# Notes on a minibinder for a DUF3791 domain protein

## The target and its site

The target was a DUF3791 domain-containing protein from Bacteroidales; the sequence used may be one domain of it.

Target sequence: MEIPAKVRQAAQYLVEMYGDHIEHLGQYQGAEAFYYRFPDDITAGFPPVYLLKGDVLREVGEFEALEIIGSFVENLSESDIE

The binder was a 75-residue minibinder.

Starting design: SDAFFALLRELEKRGIPLTNKELMRVLRLRRRAKKAASPEELEKIEREMYEFMFAHVPGFEEVLEAYLEEKKKNQ

Predicted structure:
């Protein structure tokens, strides 16, 4: 899925620091949800979530962001060595 | 009642970082715990989380002690 311009603009500072890792999560409570996926080995804190409804962007962090990501976690790829 | 987020809060309070891979593992365990069919299954999943944290998080002993003490106060 193409990343909306408002989401890319909000996450651009992370893209510049850690690479282009903006991912689409799906629909969440009437908004399109996206998040910034840190590289696997980075300890940069909790990933921010971006909720886009029409032209209105809401950036969500901390434990609310984890709740949202967690609702999609069964659909996220597992590609890691344990 | 949410051991997973309570432990994550204690880690954050102490400045103990998780890698993204470790964080996603915790979220997957939490999702499984929400679907647990019995108190025994929930306890097993929580033990799996504790074992994971002990293996990957330096100083986890103090984090767990703080969590258990706080849980005891809130009974």
């Amino acid at each position: 899925m193409e990343i909306p311009a408002k989401v890319r603009q909000a996450a651009q500072y992370l893209v510049e620091m850690y690479g282009d890792h903006i991912e689409h999560l799906g629909q969440y409570q009437g908004a399109e949800a996206f998040y910034y996926r840190f590289p696997d080995d980075i300890t940069a804190g909790f990933p921010p979530v971006y909720l886009l409804k029409g032209d209105v962007l809401r950036e969500v962090g901390e434990f609310e962001a984890l709740e949202i990501i967690g609702s999609f976690v069964e659909n996220l790829s597992e590609s890691d060595i344990e | 009642s949410d051991a997973f987020f309570a432990l994550l809060r204690e880690l954050e309070k102490r400045g103990i970082p998780l890698t993204n891979k470790e964080l996603m593992r915790v979220l997957r365990l939490r999702r499984r715990a929400k679907k647990a069919a019995s108190p025994e299954e929930l306890e097993k999943i929580e033990r799996e989380m504790y074992e994971f944290m002990f293996a990957h998080v330096p100083g986890f002993e103090e984090v767990l002690e703080a969590y258990l003490e706080e849980k005891k106060k809130n009974q």

Every structure here was modelled, and every verdict on binding is a prediction drawn from scoring that modelled interface, not a measurement.

The target's site combined a greasy strip with many acids. F63, L66, I69 and V73 lay on helices, with E62, E67, E74 and E78 close by. Loops added F38, F46 and P47, then D40, D41 and D80. The binder met this surface mainly with helix 1 and helix 2. Each design below was made from the best design so far and compared with it.

## Helix 1 and the D40 loop

The first design carried F5->V and K21->H. Binder F5, in helix 1, had packed on target F63 and L66. K21, in helix 2, had packed on D40, D80 and I81, with a side-chain hydrogen bond to the backbone of I81. Together the two mutations were predicted to compromise affinity badly, and the starting design stayed the best. V5 kept only a slight contact with F63, and H21 kept D40 but lost D80 and I81. The smaller side chain at 5 probably left the greasy strip poorly covered.

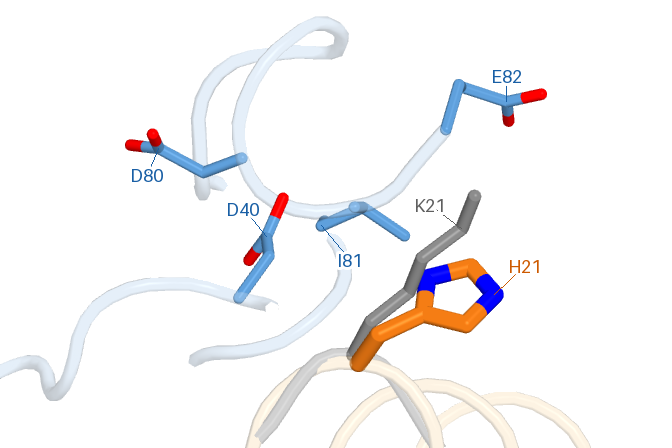
Close-up of K21->H, with the old side chain gray, the new one orange and target residues D40, D80, I81 and E82 blue. Each close-up shows one of several predicted models, with close polar atoms joined by dashes; the text follows the consensus of the predictions, so the two can differ.

The next design paired N20->Y with R30->Q, both in helix 2. N20 had packed on target F38 and D40, with a side-chain hydrogen bond to the backbone of F38. R30 had formed a salt bridge with E67. Carrying both changes, the modelled complex appeared less stable than the best design so far, which was kept. Y20 reached more of the target, including Y35, R37 and P47, but Q30 made only a faint contact with E67. Losing a charge pair there may have outweighed the added contact.

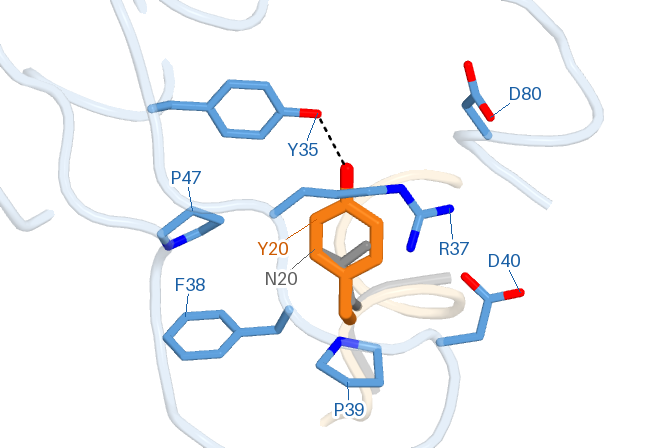
Close-up of N20->Y, with target residues Y35, R37, F38, P39, D40, P47 and D80.

Three changes came next: F5->Y, P17->A and K44->I. F5 still covered F63 and L66, P17 packed on target T43 from the loop before helix 2, and K44 in helix 3 touched nothing on the target. After these changes, the binder was predicted to show a loss in affinity, and the best design so far was unchanged. Y5 kept both greasy contacts and added hydrogen bonds to E67, while A17 nearly lost T43. The contacts at position 5 do not explain the loss.

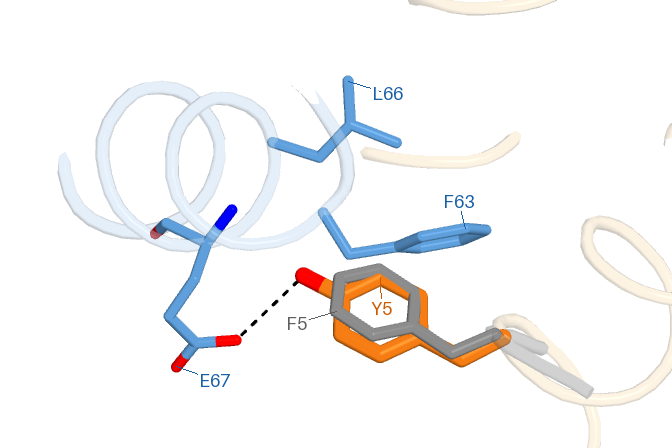
Close-up of F5->Y, with target residues F63, L66 and E67.

## The greasy centre of helix 2

The following design carried L23->F and M24->D. L23 had packed on target F46, P47 and L66, and M24 on I69. The paired mutations were predicted to compromise affinity by a wide margin, so neither was carried forward. F23 exchanged P47 for G45, while D24 left I69 and met S79. An acid in place of a greasy side chain, on a target rich in acids, was probably costly.

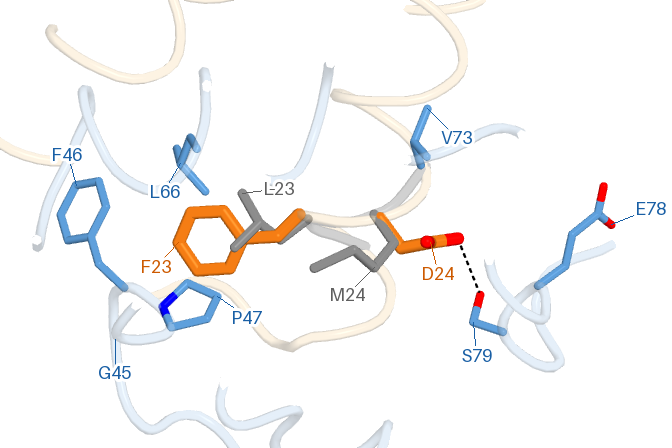
Close-up of L23->F and M24->D, with target residues G45, F46, P47, L66, V73, E78 and S79.

R9->K and L23->Q were then tried together. R9, in helix 1, had packed on target F63, and L23 on F46, P47 and L66. Carrying the pair, the complex was modelled as less stable than the best design so far, which stood. K9 still met F63, but Q23 held only L66. A polar side chain probably suited that greasy pocket poorly.

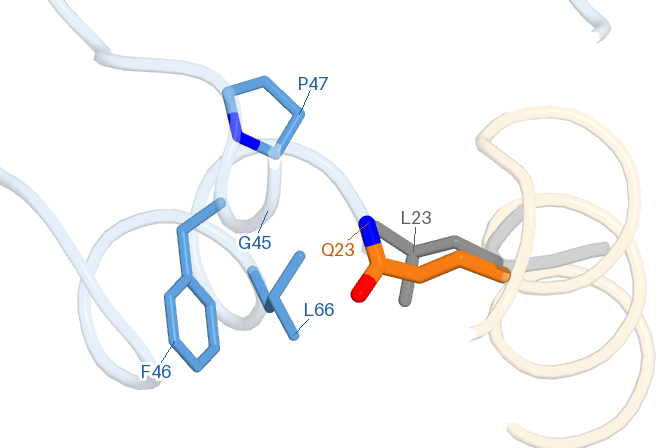
Close-up of L23->Q, with target residues G45, F46, P47 and L66.

Another design combined F5->D, M24->F and R28->Y. F5 had covered F63 and L66, and M24 had covered I69. R28 had packed on V73 and E78, with a salt bridge to E78 and a side-chain hydrogen bond to the backbone of S77. After these changes, a large loss in affinity was predicted, and the best design so far remained. The model did not place the binder reliably enough for its new contacts to be read. A charged acid at position 5, facing a greasy patch, is a plausible contributor.

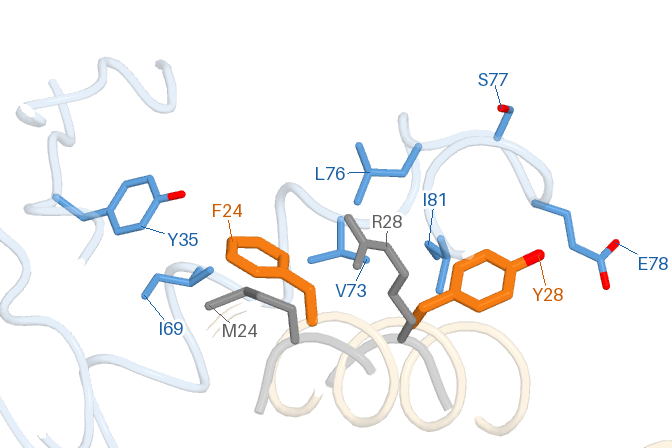
Close-up of R28->Y and M24->F, with target residues Y35, I69, V73, L76, S77, E78 and I81.

## The loop before helix 2 and its neighbors

N20->L and R31->H formed the next design. N20 had met F38 and D40, and its backbone had hydrogen-bonded with the backbones of D40 and I42. R31 had packed on V73 and E74, with a salt bridge to E74. The two mutations were predicted to compromise affinity, and the best design so far was retained. L20 packed on R37, F38 and P47 but lost those backbone hydrogen bonds, while H31 kept its packing and a hydrogen bond to E74. The disturbed backbone pairing at the D40 loop may have been the cost.

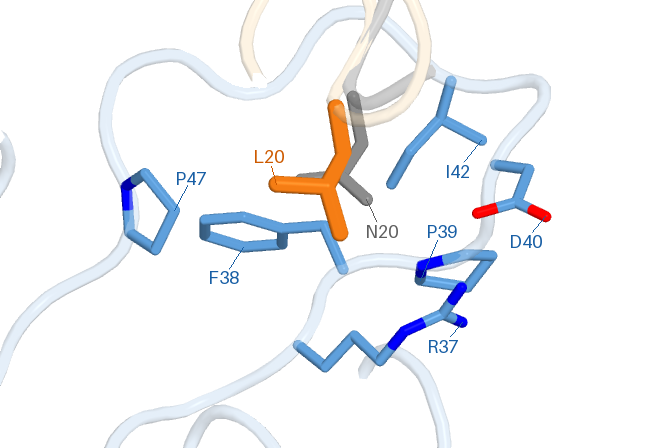
Close-up of N20->L, with target residues R37, F38, P39, D40, I42 and P47.

The next three changes were P17->A, L18->V and R30->H. P17 had packed on T43, L18 had only grazed I42 and T43, and R30 had paired with E67. Carrying them, the complex appeared far less stable in the model than the best design so far, which was kept. A17 and V18 held much the same contacts, but H30 lost touch with the target. The missing charge pair with E67 is the clearest visible difference.

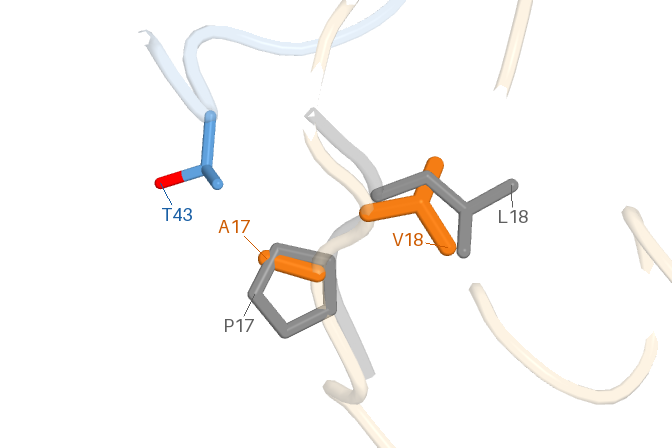
Close-up of L18->V and P17->A, with target residue T43.

E12->N, P17->F and R30->K followed. E12, in helix 1, had sat near E62, a meeting of like charges. P17 had packed on T43, and R30 had paired with E67. After these changes, the binder was predicted to show a large loss in affinity, leaving the best design so far in place. N12 packed on F46 and F17 moved to G45, but K30 made no lasting contact despite keeping its positive charge. Binder N20 also lost F38. The bulkier F17 may have disturbed the loop, though the changes cannot be separated.

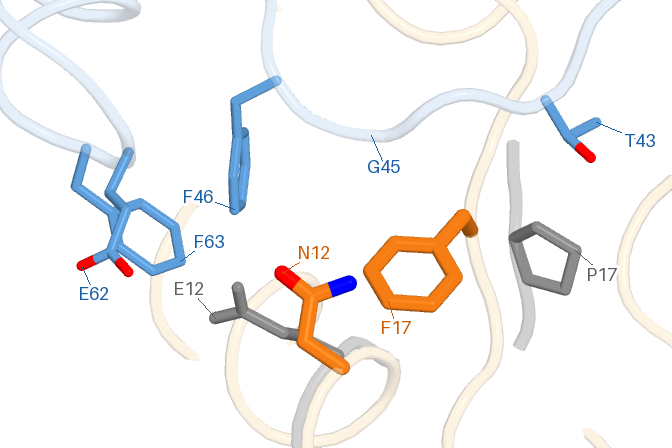
Close-up of E12->N and P17->F, with target residues T43, G45, F46, E62 and F63.

F5->L, T19->R and L27->F were tested together. F5 had covered F63 and L66, T19 had packed on D41 and T43, and L27 had packed on L66 and I69. The combined mutations were predicted to compromise affinity severely, and none was kept. The binder's placement was again too uncertain to read, so the contacts offer no explanation.

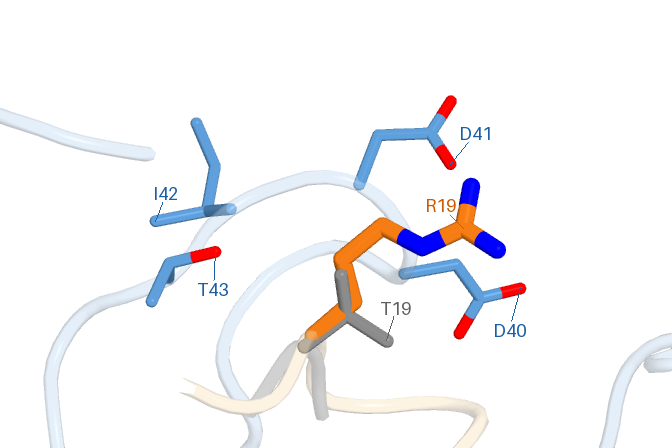
Close-up of T19->R, with target residues D40, D41, I42 and T43.

## The start of helix 2 against D40 and D41

The next design carried N20->A and K21->R. N20 had packed on F38 and D40, with its side chain bonded to the backbone of F38. K21 had packed on D40, D80 and I81. Carrying both, the complex was modelled as more stable than the starting design, and it became the best design so far. A20 lost the side-chain hydrogen bond but kept its packing and backbone bonds. R21 formed salt bridges with D40 and D41 and packed on E82. Positive charge set against two acids probably helped.

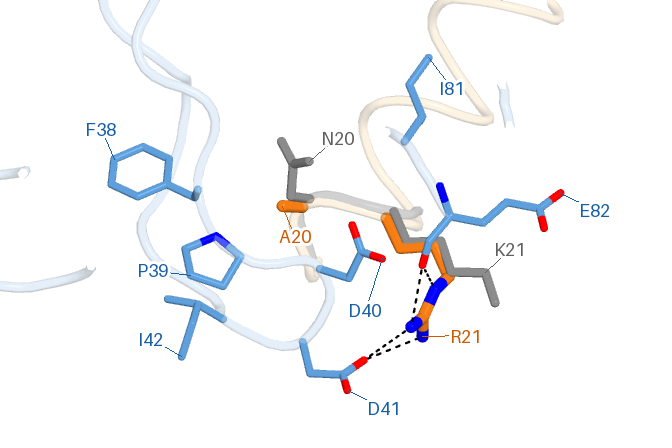
Close-up of N20->A and K21->R, with target residues F38, P39, D40, D41, I42, I81 and E82.

From that design, R9->Q, A20->I and R21->L were tried. R9 had packed on F63, A20 on F38 and D40, and R21 had held its salt bridges with D40 and D41. After these changes, a large loss in affinity was predicted, so A20 and R21 stayed. Q9 kept F63, I20 exchanged F38 for R37, and L21 packed on D40 and I81 without any charge pairing. Removing the positive charge beside D40 and D41 is a likely cause.

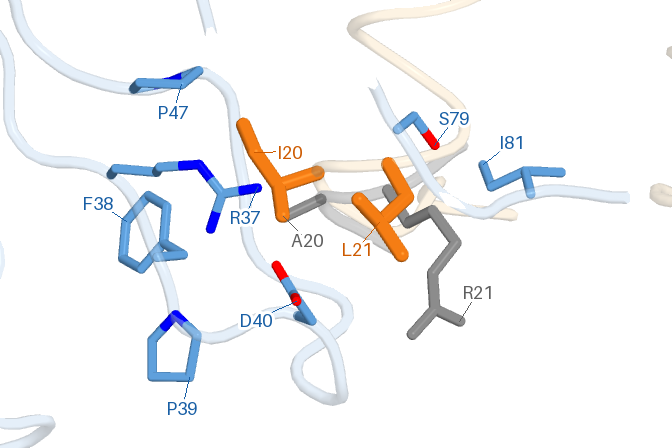
Close-up of R21->L and A20->I, with target residues R37, F38, P39, D40, P47, S79 and I81.

L18->I and R31->P came next. L18 had only brushed I42 and T43, while R31 had packed on V73 and E74 and paired with E74. The two mutations were predicted to compromise affinity strongly, and the best design so far was unchanged. I18 behaved like L18, but P31 left only weak contact with G70 and V73. Proline tends to break helices, which probably hurt in the middle of helix 2.

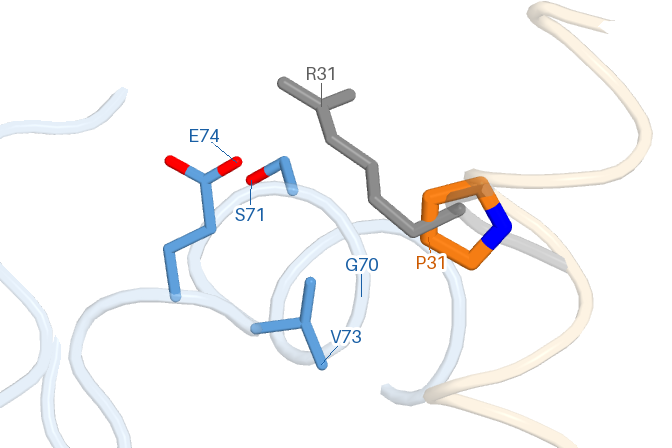
Close-up of R31->P, with target residues G70, S71, V73 and E74.

Another design combined F5->L, R21->H and R31->H. F5 had covered F63 and L66, R21 had paired with D40 and D41, and R31 with E74. Carrying all three, the complex appeared far less stable in the model than the best design so far, which was kept. L5 held only F63, H21 only D40, and H31 kept its packing without the salt bridge. Weaker charge pairing is a reasonable suspicion, but the three changes cannot be told apart.

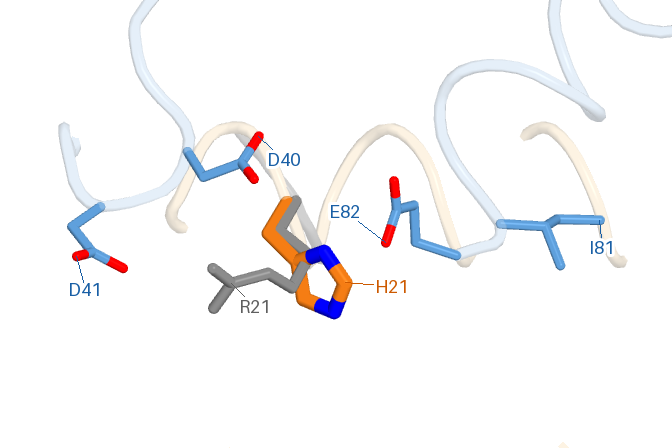
Close-up of R21->H, with target residues D40, D41, I81 and E82.

## Helix 1 beside E62, and the length of helix 2

E12->R, K44->R and L64->Y made up the next design. E12 had sat near E62, like charge against like, while K44 in helix 3 and L64 in helix 4 had touched nothing on the target. After these changes, the binder was predicted to show a gain in affinity, and all three were carried forward in a new best design. R12 packed on F46 and F63 and formed a salt bridge with E62. Turning a repulsion into an attraction probably helped; R44 and Y64 still had no target contact, but their share was not isolated.

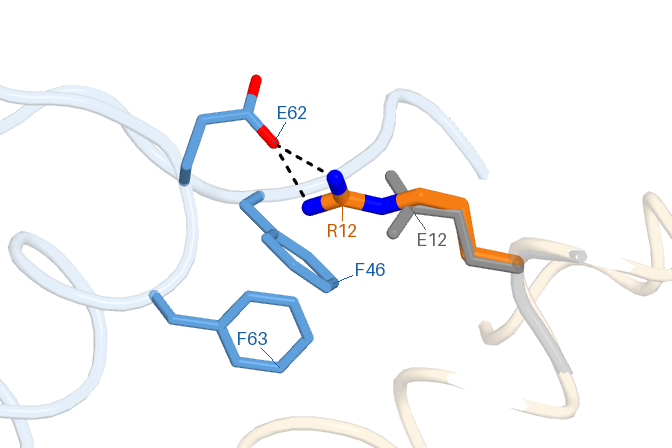
Close-up of E12->R, with target residues F46, E62 and F63.

R31->Q and E51->R were then tested. R31 had packed on V73 and E74 and paired with E74, while E51 in helix 3 had no target contact. The two mutations were predicted to spare affinity, leaving it about level, and the best design so far was kept. Q31 held the same packing without the salt bridge, and R51 touched nothing. The retained packing may have been enough.

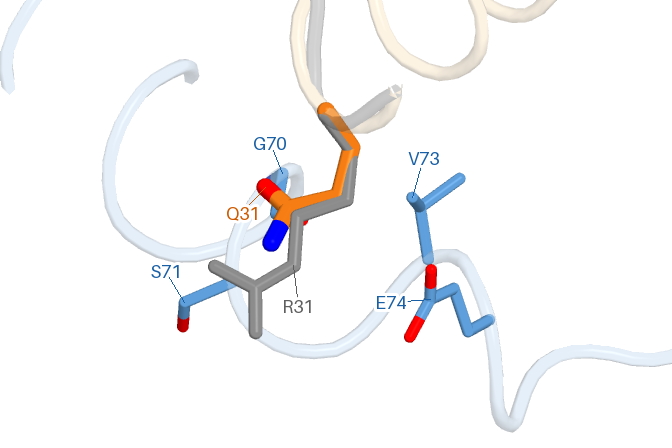
Close-up of R31->Q, with target residues G70, S71, V73 and E74.

M24->K, L27->I and R30->L came together. M24 had packed on I69, L27 on L66 and I69, and R30 had paired with E67. Carrying them, the complex was modelled as far less stable than the best design so far, which stood. K24 swapped I69 for a salt bridge with D40, I27 kept its contacts, and L30 lost touch with the target. Giving up greasy contact at 24 and charge at 30 probably cost more than the new pairing returned.

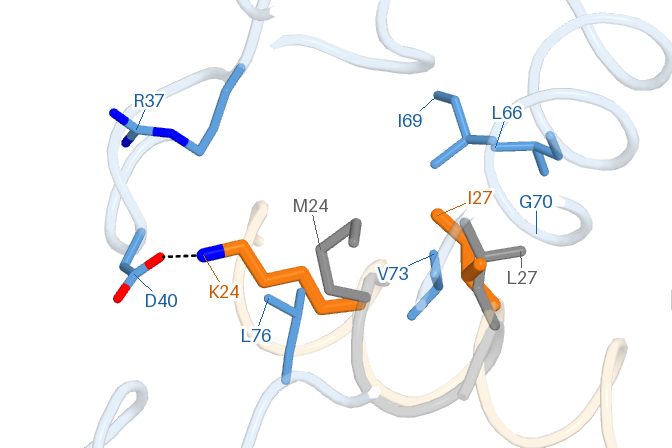
Close-up of L27->I and M24->K, with target residues R37, D40, L66, I69, G70, V73 and L76.

V26->A and K71->V were also paired. V26 in helix 2 and K71 in helix 4 had both lacked target contact. After these changes, a loss in affinity was predicted, and neither was kept. A26 and V71 touched nothing either, so the contacts do not explain the result.

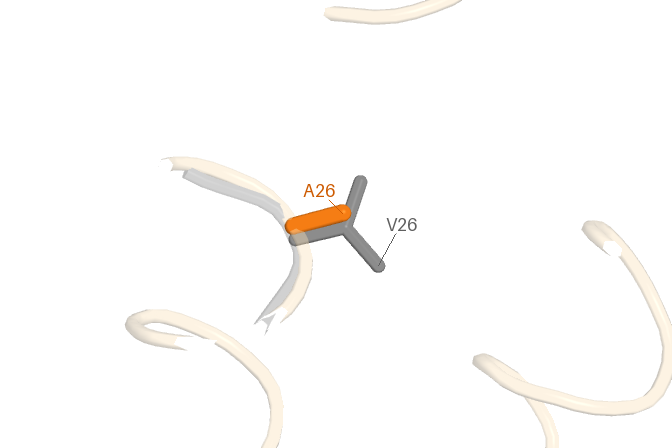
Close-up of V26->A, with no target residue near enough to be drawn.

## The final design

The overall best was the design carrying N20->A, K21->R, E12->R, K44->R and L64->Y, predicted to bind better than the start.

Final design: SDAFFALLRELRKRGIPLTARELMRVLRLRRRAKKAASPEELERIEREMYEFMFAHVPGFEEVYEAYLEEKKKNQ

In its confident modelled interface, R12 paired with E62 and R21 with D40 and D41, while the greasy core of F5, L23, M24 and L27 was unchanged from the start.

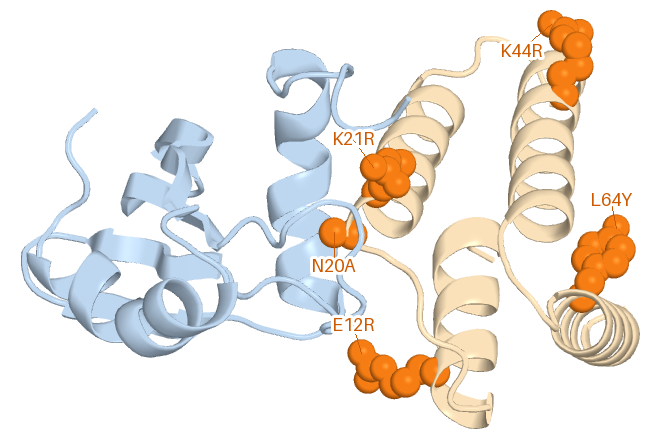
The whole final complex, with the target pale blue, the binder pale orange and the side chains that differ from the start shown as orange spheres.

## What this target wants from a binder

The predictions favor a greasy core facing F63, L66, I69, F46 and P47. Binder positions 5, 23, 24 and 27 carried it, and F, L, M and L were never bettered there. Valine, leucine, tyrosine and aspartate all fared worse at 5, as did phenylalanine and glutamine at 23. Aspartate, phenylalanine and lysine failed at 24. Each was tried in company, so the cost of any single swap is uncertain.

Around that core, the predictions favor positive charge facing the target's acids. Arginine suited position 21, beside D40 and D41, while histidine and leucine appeared in losing designs. Arginine also suited 12, beside E62. At 30, opposite E67, glutamine, histidine, lysine and leucine all came with losses, so arginine is the safer choice. Position 31 was more forgiving: glutamine held level, but the design with proline did much worse.

At 20, small alanine appeared in a winning pair, whereas tyrosine, leucine and isoleucine came with losses. Proline at 17 is best left alone, since alanine and phenylalanine both sat in weaker designs. The main things to avoid are acids or polar groups in the greasy core, lost positive charge beside D40 and D41, and proline within helix 2. Extra contacts alone are a poor guide: Y20 and Y5 both gained some, in designs predicted to bind less well.